The binder covered a patch of strand, helix and loop on a DUF3892 domain-containing protein from Algoriphagus, where nonpolar side chains lay among charged ones. The binder was a nanobody (VHH) that reached this surface with its CDR2 and CDR3 loops. All structures were computed, and every change in binding described here is a prediction rather than a measurement.

Target sequence: MTRLRILCCKKFQDSEQKIEITQVGGVNARGEKWAISTKDAVHGIQNGDYEFYIVHEFQELEVLVSEDPEKHLFARGLGYLHNLLEDLPDCP

Starting nanobody sequence: QVQLQESGGGLVQPGGSLRLSCAASGFTSSIKNMGWFRQAPGKEREFVAASLRIMDVTNYADSVKGRFTISTDNAKNTVYLQMNSLNSGDTAVYYCAADVKSDHLRRRPEDYDYWGQGTQVTVSS

Folding the sequences together gives this model.
Amino acid sequence: MTRLRILCCKKFQDSEQKIEITQVGGVNARGEKWAISTKDAVHGIQNGDYEFYIVHEFQELEVLVSEDPEKHLFARGLGYLHNLLEDLPDCP
Amino acid sequence: QVQLQESGGGLVQPGGSLRLSCAASGFTSSIKNMGWFRQAPGKEREFVAASLRIMDVTNYADSVKGRFTISTDNAKNTVYLQMNSLNSGDTAVYYCAADVKSDHLRRRPEDYDYWGQGTQVTVSS
């Protein structure tokens, strides 16, 4: 199974509401940038097409799909309570 | 739309190798997935391999995993299927297919919008 590093995301935030990850992006093995919607990313993970990870503080963290009906991407760990995908830079 | 032309089929001995090519023309910038399917006589068309263009992600049917490799040359709008360690179970007409809709891999024939004419691969003892 192909493991892909997420380097960036696109975020949407209502003034008082949770940050929502709407797009994730990275670079393929040929150095070409890619970006896909969260919906397509979730679908691919659930179909077994690929796995995603991020690197935070020199640690690889797996990107998971939430069990909620509103399928979300998240990465948690390293003592943080929030979704670490939110700390990624915006995709260009 | 998109037109697909397979080539490279033929007769090969068991244990041998063969490389199929599929050249795309027309609105090739719209292609998101390229796939290979095969159909043996009396059987339904089955998934062999697919490549999702933008993330360079590939997937294979279990029966060919480790023996077949899909690759792409985006400059030529061509996808290849390198077939190694061929056996009689690989005898089939091989079809190239293109999907212009999905940013995830497609494995079912009904998911693909465009098809080539097919190329025969025969593995004989």
């Amino acid at each position: 199974m192909t493991r892909l590093r997420i380097l960036c995301c696109k975020k949407f935030q209502d003034s008082e509401q949770k940050i929502e990850i709407t797009q994730v992006g990275g670079v393929n093995a040929r150095g070409e940038k890619w970006a896909i919607s969260t919906k397509d990313a979730v679908h691919g993970i659930q179909n077994g097409d690929y796995e995603f990870y991020i690197v935070h503080e020199f640690q690889e963290l797996e990107v998971l799909v939430s069990e909620d009906p509103e399928k979300h991407l998240f990465a948690r760990g390293l003592g943080y309570l929030h979704n670490l995908l939110e700390d990624l830079p915006d995709c260009p | 739309q998109v037109q697909l032309q397979e080539s490279g089929g033929g007769l090969v001995q068991p244990g041998g190798s063969l490389r199929l090519s599929c050249a795309a023309s027309g609105f090739t910038s719209s292609i998101k997935n390229m796939g290979w399917f095969r159909q043996a006589p009396g059987k339904e068309r089955e998934f062999v391999a697919a490549s999702l263009r933008i993330m360079d992600v590939t997937n294979y049917a279990d029966s060919v995993k480790g023996r077949f490799t899909i690759s792409t040359d985006n400059a030529k709008n061509t996808v290849y299927l390198q077939m190694n360690s061929l056996n009689s179970g690989d005898t089939a007409v091989y079809y190239c297919a293109a999907d212009v809709k999905s940013d995830h891999l497609r494995r079912r024939p009904e998911d693909y919008d465009y098809w080539g004419q097919g190329t025969q691969v025969t593995v004989s003892s």

Residues are numbered sequentially along each chain, not by an antibody scheme. All swaps were in the binder, and each design was made from and compared with the parent sequence, the best one up to that point.

## Design 1: positions 57 and 105

The first design carried p.Val57Asp + p.Leu105Phe. Val57 in CDR2 had packed against target Tyr50, while Leu105 in CDR3 had lain against target Asp49 and made a backbone hydrogen bond to it. The pair was predicted to be strongly deleterious and was dropped. No reliable binding pose emerged. A carboxylate near target Asp49 or a bulkier ring at 105 could have been responsible, but the two effects could not be separated.

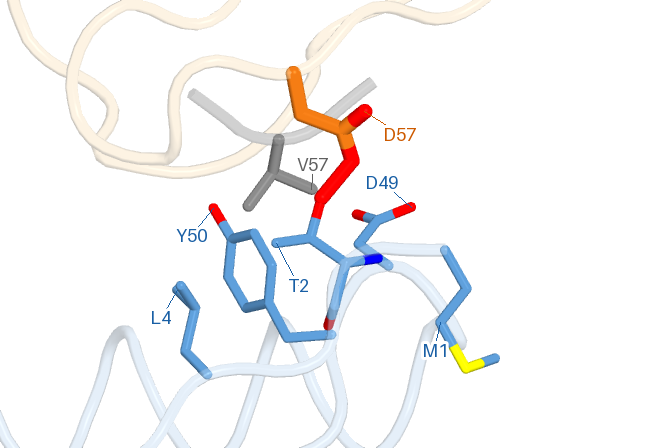
Close-up of p.Val57Asp near target Thr2, Leu4, Asp49 and Tyr50, with the old side chain in gray, the new one in orange and target residues in blue. Only one of the repeated predictions is pictured each time, with dashes for its possible hydrogen bonds; some don't hold up in repeat predictions, and the text doesn't count them.

## Design 2: positions 57 and 103

In p.Val57Tyr + p.Asp103Arg, the valine on target Tyr50 was replaced along with a CDR3 aspartate that touched target Ile36 and the like-charged Asp40. Binding was predicted to be severely impaired, so the parent sequence stood. The complex could not be modelled with confidence. Arginine might have complemented target Asp40, but both new side chains were much larger, and either may have crowded the interface.

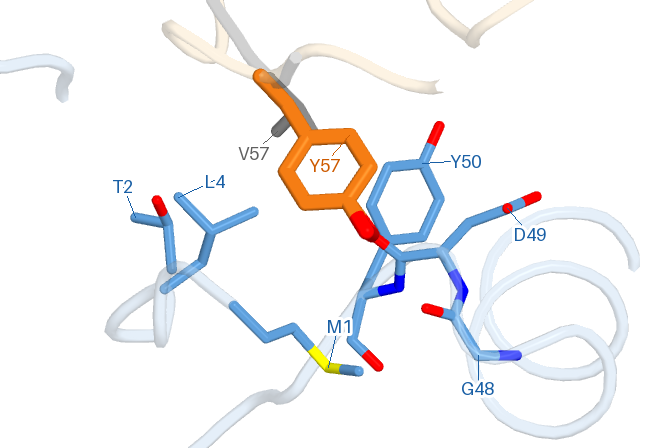
The p.Val57Tyr swap beside target Thr2, Leu4, Asp49 and Tyr50.

## Design 3: position 57

The single swap p.Val57Phe put an aromatic ring in place of the valine resting on target Tyr50. It was predicted to be highly deleterious and was discarded. Again there was no dependable pose. Because phenylalanine is also nonpolar, size or shape was the likely problem.

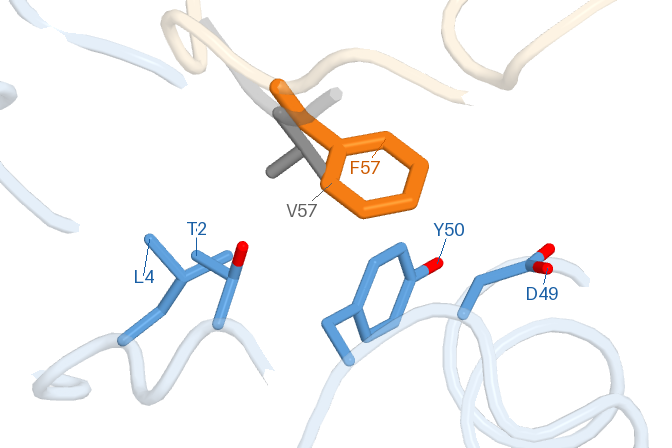
Position 57 in p.Val57Phe, with target Thr2, Leu4, Asp49 and Tyr50.

## Design 4: position 52

The swap p.Leu52Asp altered a CDR2 leucine that only grazed target Tyr50. It was predicted to impair binding, and leucine was retained. The binder could not be placed reliably on the target. Bringing a charge next to a nonpolar surface probably cost more than the leucine's light contact would suggest.

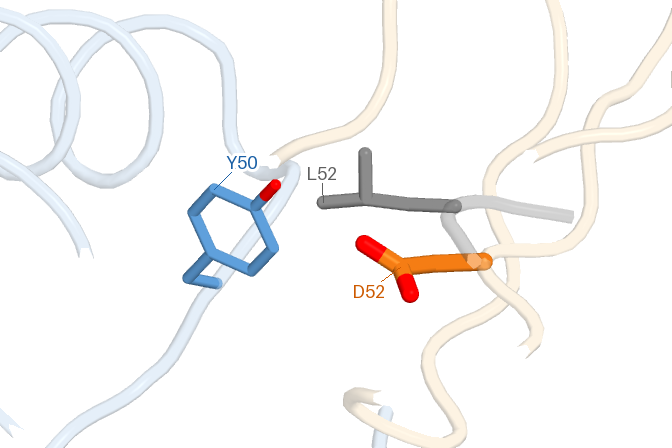
The p.Leu52Asp swap next to target Tyr50.

## Design 5: positions 54 and 56

Two CDR2 residues changed in p.Ile54Thr + p.Asp56Pro. Ile54 had brushed target Asn28, Trp34 and Ala35; Asp56 had packed against target Asn28 and Arg30 and formed a salt bridge with the latter. A large impairment of binding was predicted, and neither swap was kept. No credible pose was found. Proline removed the bridging charge and may have distorted the loop, though threonine could also have contributed.

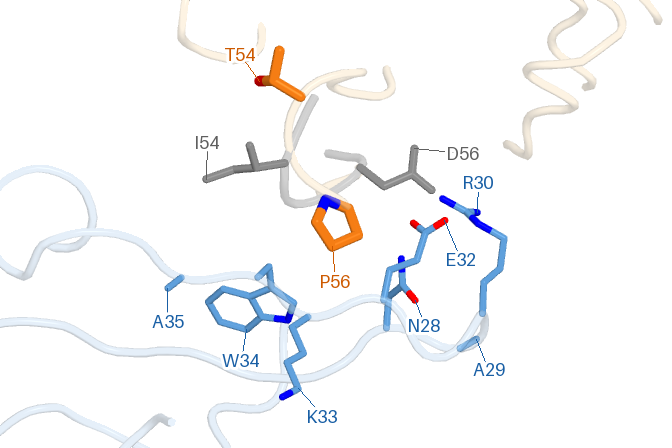
The swaps p.Ile54Thr + p.Asp56Pro, with target Asn28, Arg30, Trp34 and Ala35.

## Design 6: position 106

In CDR3, p.Arg106Lys replaced an arginine in marginal contact with target His43. The swap was predicted to be neutral, leaving the parent sequence unchanged. Lysine made no lasting contact with the target. Elsewhere, binder Met55 gained packing on target Phe52, and binder Thr72 a hydrogen bond to target Arg30. Exchanging one positive residue for another at the rim probably mattered little.

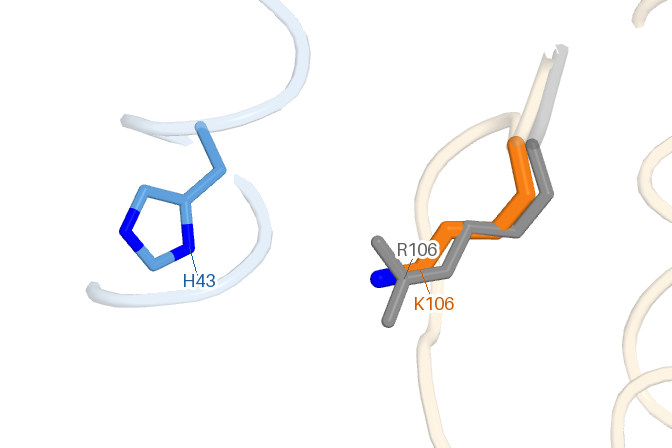
Close-up of p.Arg106Lys with target His43.

## Design 7: position 57

With p.Val57Thr, the valine against target Tyr50 gave way to a polar residue of similar shape. This was predicted to be deleterious and was not carried forward. Threonine packed on target Tyr50 and Thr2, and binder Met55 reached target Phe52. Despite these added contacts, a hydroxyl was probably less suited to the site than the methyl it replaced.

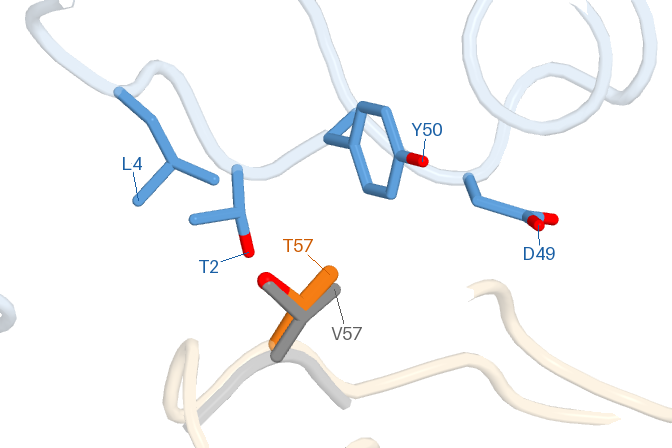
The p.Val57Thr swap among target Thr2, Leu4, Asp49 and Tyr50.

## Design 8: position 57

The swap p.Val57Ile lengthened the side chain on target Tyr50 by one carbon. Its predicted effect was neutral, and valine stayed. Isoleucine packed against target Thr2, Asp49 and Tyr50. Binder Met55 and Thr72 gained the same contacts as in design 6, while binder His104 lost its hydrogen bond to target His43. The site appeared to tolerate modest growth that remained branched and aliphatic.

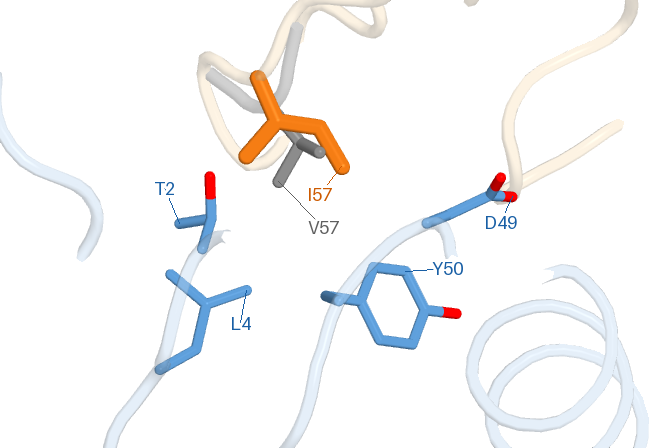
Position 57 in p.Val57Ile, with target Thr2, Leu4, Asp49 and Tyr50.

## Design 9: positions 53 and 107

Two arginines were exchanged in p.Arg53Tyr + p.Arg107Tyr. Arg53 in CDR2 had only skimmed target Arg30, whereas Arg107 in CDR3 had formed a salt bridge with target Asp49. The combination was predicted to improve binding and became the parent sequence.

Tyr53 packed on target Arg30 and hydrogen-bonded to Arg30 and Glu32, with a backbone bond to Arg30 as well. Tyr107 packed on and hydrogen-bonded to target Asp49. Binder Met55 gained packing on target Phe52, binder Val57 on target Asp49, and binder Asp56 bonded to the backbone of target Ala29; binder His104 lost its bond to target His43. Tyrosine's mix of ring packing and hydrogen bonding plausibly suited these charged side chains, but neither swap could be credited alone.

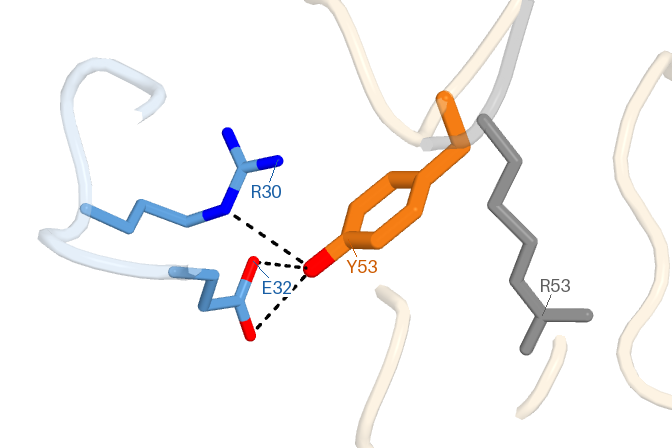
The p.Arg53Tyr swap alongside target Arg30 and Glu32.

## Design 10: position 52

The swap p.Leu52Phe enlarged the leucine that lightly touched target Tyr50. It was predicted to be beneficial and entered the parent sequence. The new ring packed against target Ile36. Binder Tyr53 added packing on target Glu32, although binder Asp56 lost its bond to target Ala29. Phenylalanine probably reached nonpolar surface that leucine had left uncovered, consistent with the poor result for aspartate here.

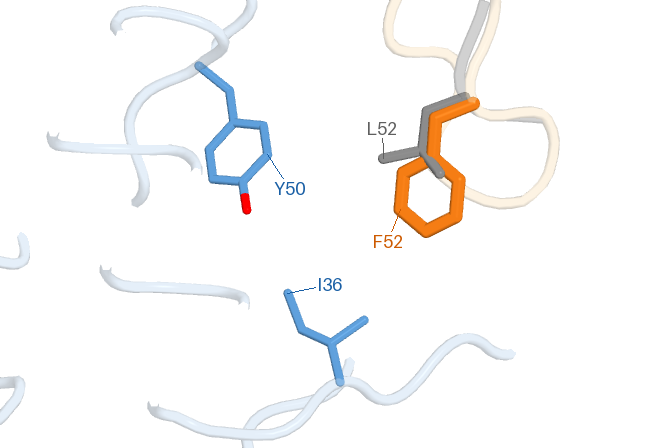
Close-up of p.Leu52Phe with target Ile36 and Tyr50.

## Design 11: position 104

In CDR3, p.His104Gln replaced a histidine that, in the current parent sequence, hydrogen-bonded to target Asp40 and packed on target His43. Improved binding was predicted, and the swap was adopted. Glutamine both packed against and hydrogen-bonded to each of these helix residues. Its flexible side chain, whose amide can donate and accept hydrogen bonds, probably spanned the pair more easily than a ring could.

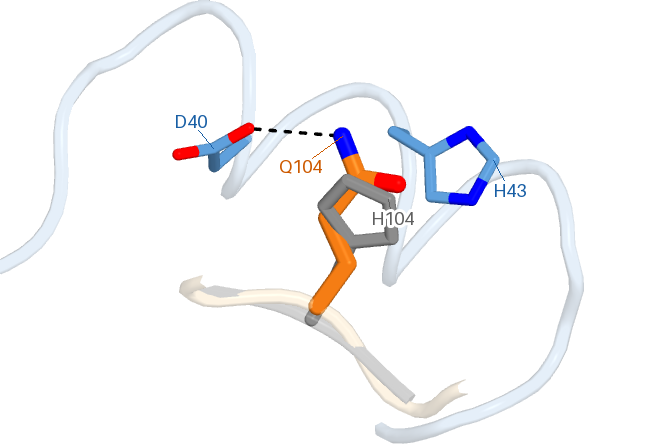
The p.His104Gln swap facing target Asp40 and His43.

## Design 12: positions 52 and 59

This design combined p.Phe52Tyr + p.Asn59Asp, both in CDR2. Binder Phe52 had packed on target Ile36, and binder Asn59 had just reached target Asp49. The pair was predicted to impair binding greatly and was set aside. No trustworthy pose was obtained. Either a hydroxyl at a nonpolar contact or a negative charge near target Asp49 could explain the loss.

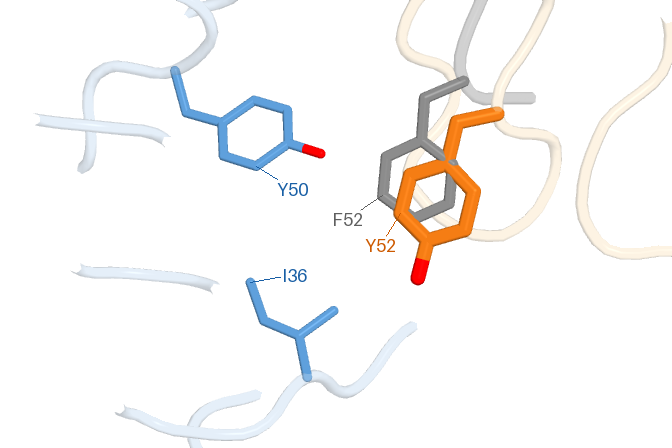
The p.Phe52Tyr swap near target Ile36 and Tyr50.

## Design 13: position 57

The swap p.Val57Ser shortened a side chain that by now packed on both target Asp49 and Tyr50. It was predicted to be strongly deleterious, so valine remained. Serine still touched target Tyr50 and hydrogen-bonded to the backbone of target Asp49, and binder Asp56 gained a backbone bond to target Thr2. However, binder Asp103 lost its packing on target Ile36, and binder Tyr107 its packing on target Asp49. As with threonine, polarity seemed a poor substitute for nonpolar bulk.

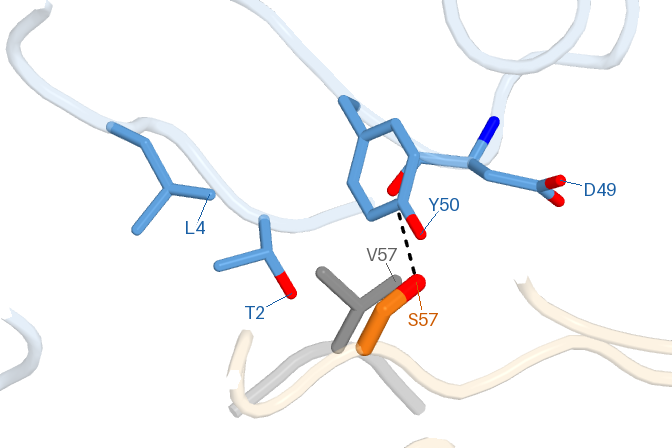
Position 57 in p.Val57Ser, with target Thr2, Leu4, Asp49 and Tyr50.

## Design 14: position 103

With p.Asp103Gln, a neutral amide replaced the aspartate that packed on target Ile36 and lay close to the like-charged target Asp40. The swap was predicted to impair binding and was not retained. Glutamine made only glancing contact with target Ala35, Ile36 and Asp40, and binder Gln104 stopped packing on target Asp40. The short aspartate's fit apparently outweighed any repulsion.

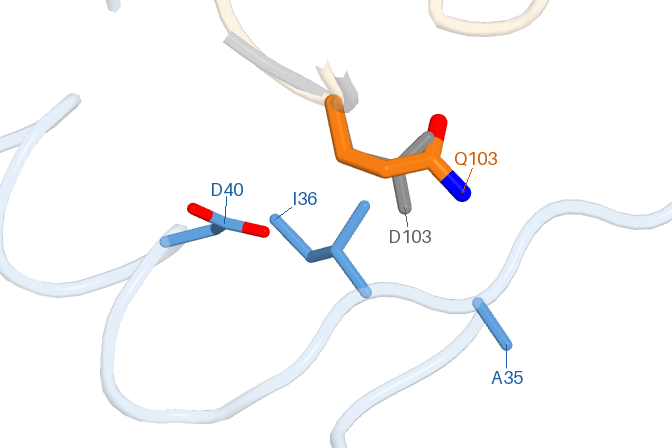
The p.Asp103Gln swap beside target Ala35, Ile36 and Asp40.

## Design 15: position 54

The swap p.Ile54Gln changed a residue that now packed on target Glu32 and Trp34 and made a backbone hydrogen bond to target Asn28. The predicted effect was deleterious, and isoleucine was kept. Glutamine preserved the Asn28 and Trp34 contacts and bonded to the backbone of target Ala35, while binder Asp56 gained packing on target Asn28. However, neighboring Tyr53 lost its packing on target Arg30 and hydrogen bonds to target Arg30 and Glu32. Isoleucine may therefore have helped hold that tyrosine in position.

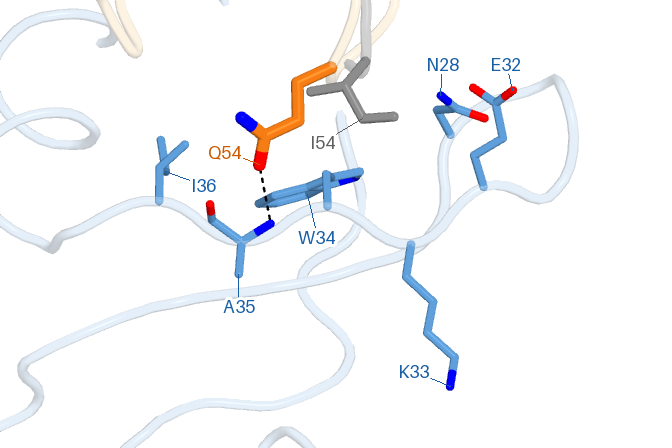
Close-up of p.Ile54Gln with target Asn28, Glu32, Trp34 and Ala35.

## Design 16: position 107

Only a hydroxyl was removed by p.Tyr107Phe, from a residue that hydrogen-bonded to and packed on target Asp49. Binding was predicted to be severely impaired, and the parent sequence was unchanged. Phenylalanine had no persistent target contact. Binder Asp103 moved away from target Ile36 and Asp40, and binder Gln104 lost its packing on target Asp40. A hydrogen-bond donor at 107, which arginine had also supplied, probably anchored CDR3.

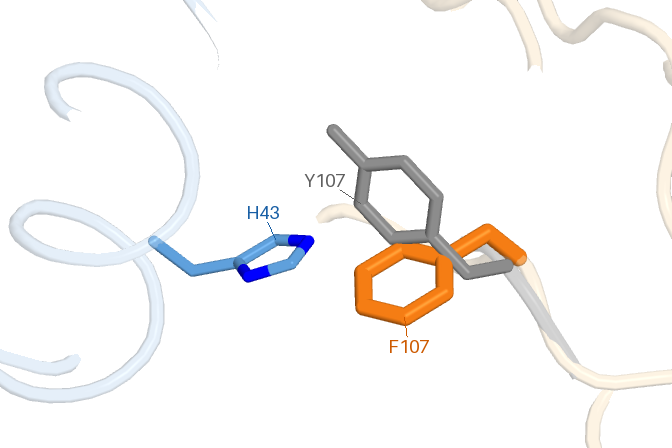
The p.Tyr107Phe swap and target His43, with the old binder laid onto the new pose.

## Design 17: position 105

The swap p.Leu105Glu introduced an acid where leucine packed against target Asp49. It was predicted to be highly deleterious and was dropped. The model gave no convincing pose. Repulsion between the two carboxylates, together with the loss of nonpolar packing, was the likely cause.

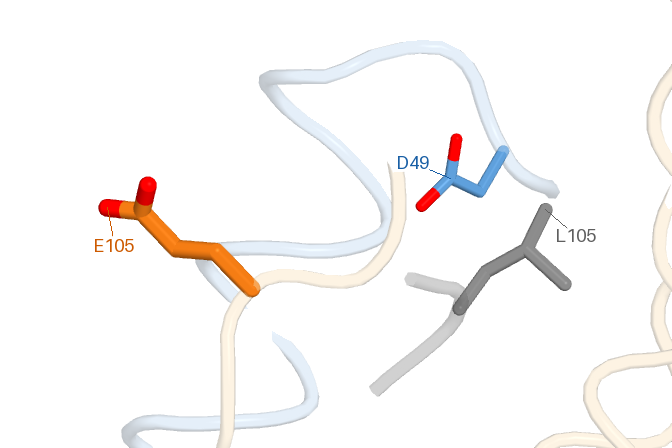
The p.Leu105Glu variant laid onto the earlier design's pose, with target Asp49.

## The resulting nanobody

Design 11 was the best overall, carrying p.Leu52Phe + p.Arg53Tyr + p.His104Gln + p.Arg107Tyr relative to the start. These swaps together were predicted to improve binding greatly, and the interface was modelled with confidence.

Final sequence: QVQLQESGGGLVQPGGSLRLSCAASGFTSSIKNMGWFRQAPGKEREFVAASFYIMDVTNYADSVKGRFTISTDNAKNTVYLQMNSLNSGDTAVYYCAADVKSDQLRYRPEDYDYWGQGTQVTVSS

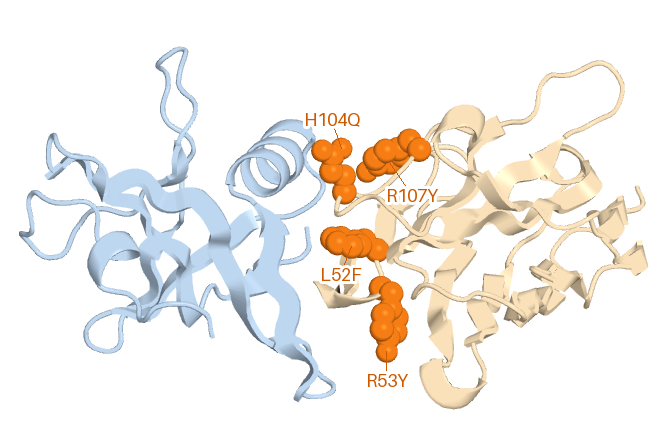
The whole final complex, with the target in pale blue, the binder in pale orange and side chains that differ from the start as orange spheres.

## What the target favored

In CDR2, the predictions favored nonpolar side chains of suitable size: phenylalanine at 52 against target Ile36, isoleucine at 54 against target Trp34, and valine or isoleucine at 57 against target Asp49 and Tyr50. Binder Met55, never swapped, packed on target Leu4, Trp34, Ile36, Tyr50 and Phe52. At the charged edge, binder Tyr53 engaged target Arg30 and Glu32, and binder Asp56 formed a salt bridge with target Arg30, although neither was changed in isolation.

In CDR3, the predictions favored glutamine at 104 to bridge target Asp40 and His43, with leucine at 105 and a donor such as tyrosine at 107 against target Asp49. Aspartate was preferred to glutamine at 103 despite the nearby acid, while 106 accepted arginine or lysine.

The predictions argued against acids at binder positions 52 and 105, aromatic or polar residues at 57, glutamine at 54, and loss of the donor at 107. A new hydrogen bond did not improve predicted binding when packing or neighboring contacts were lost with it.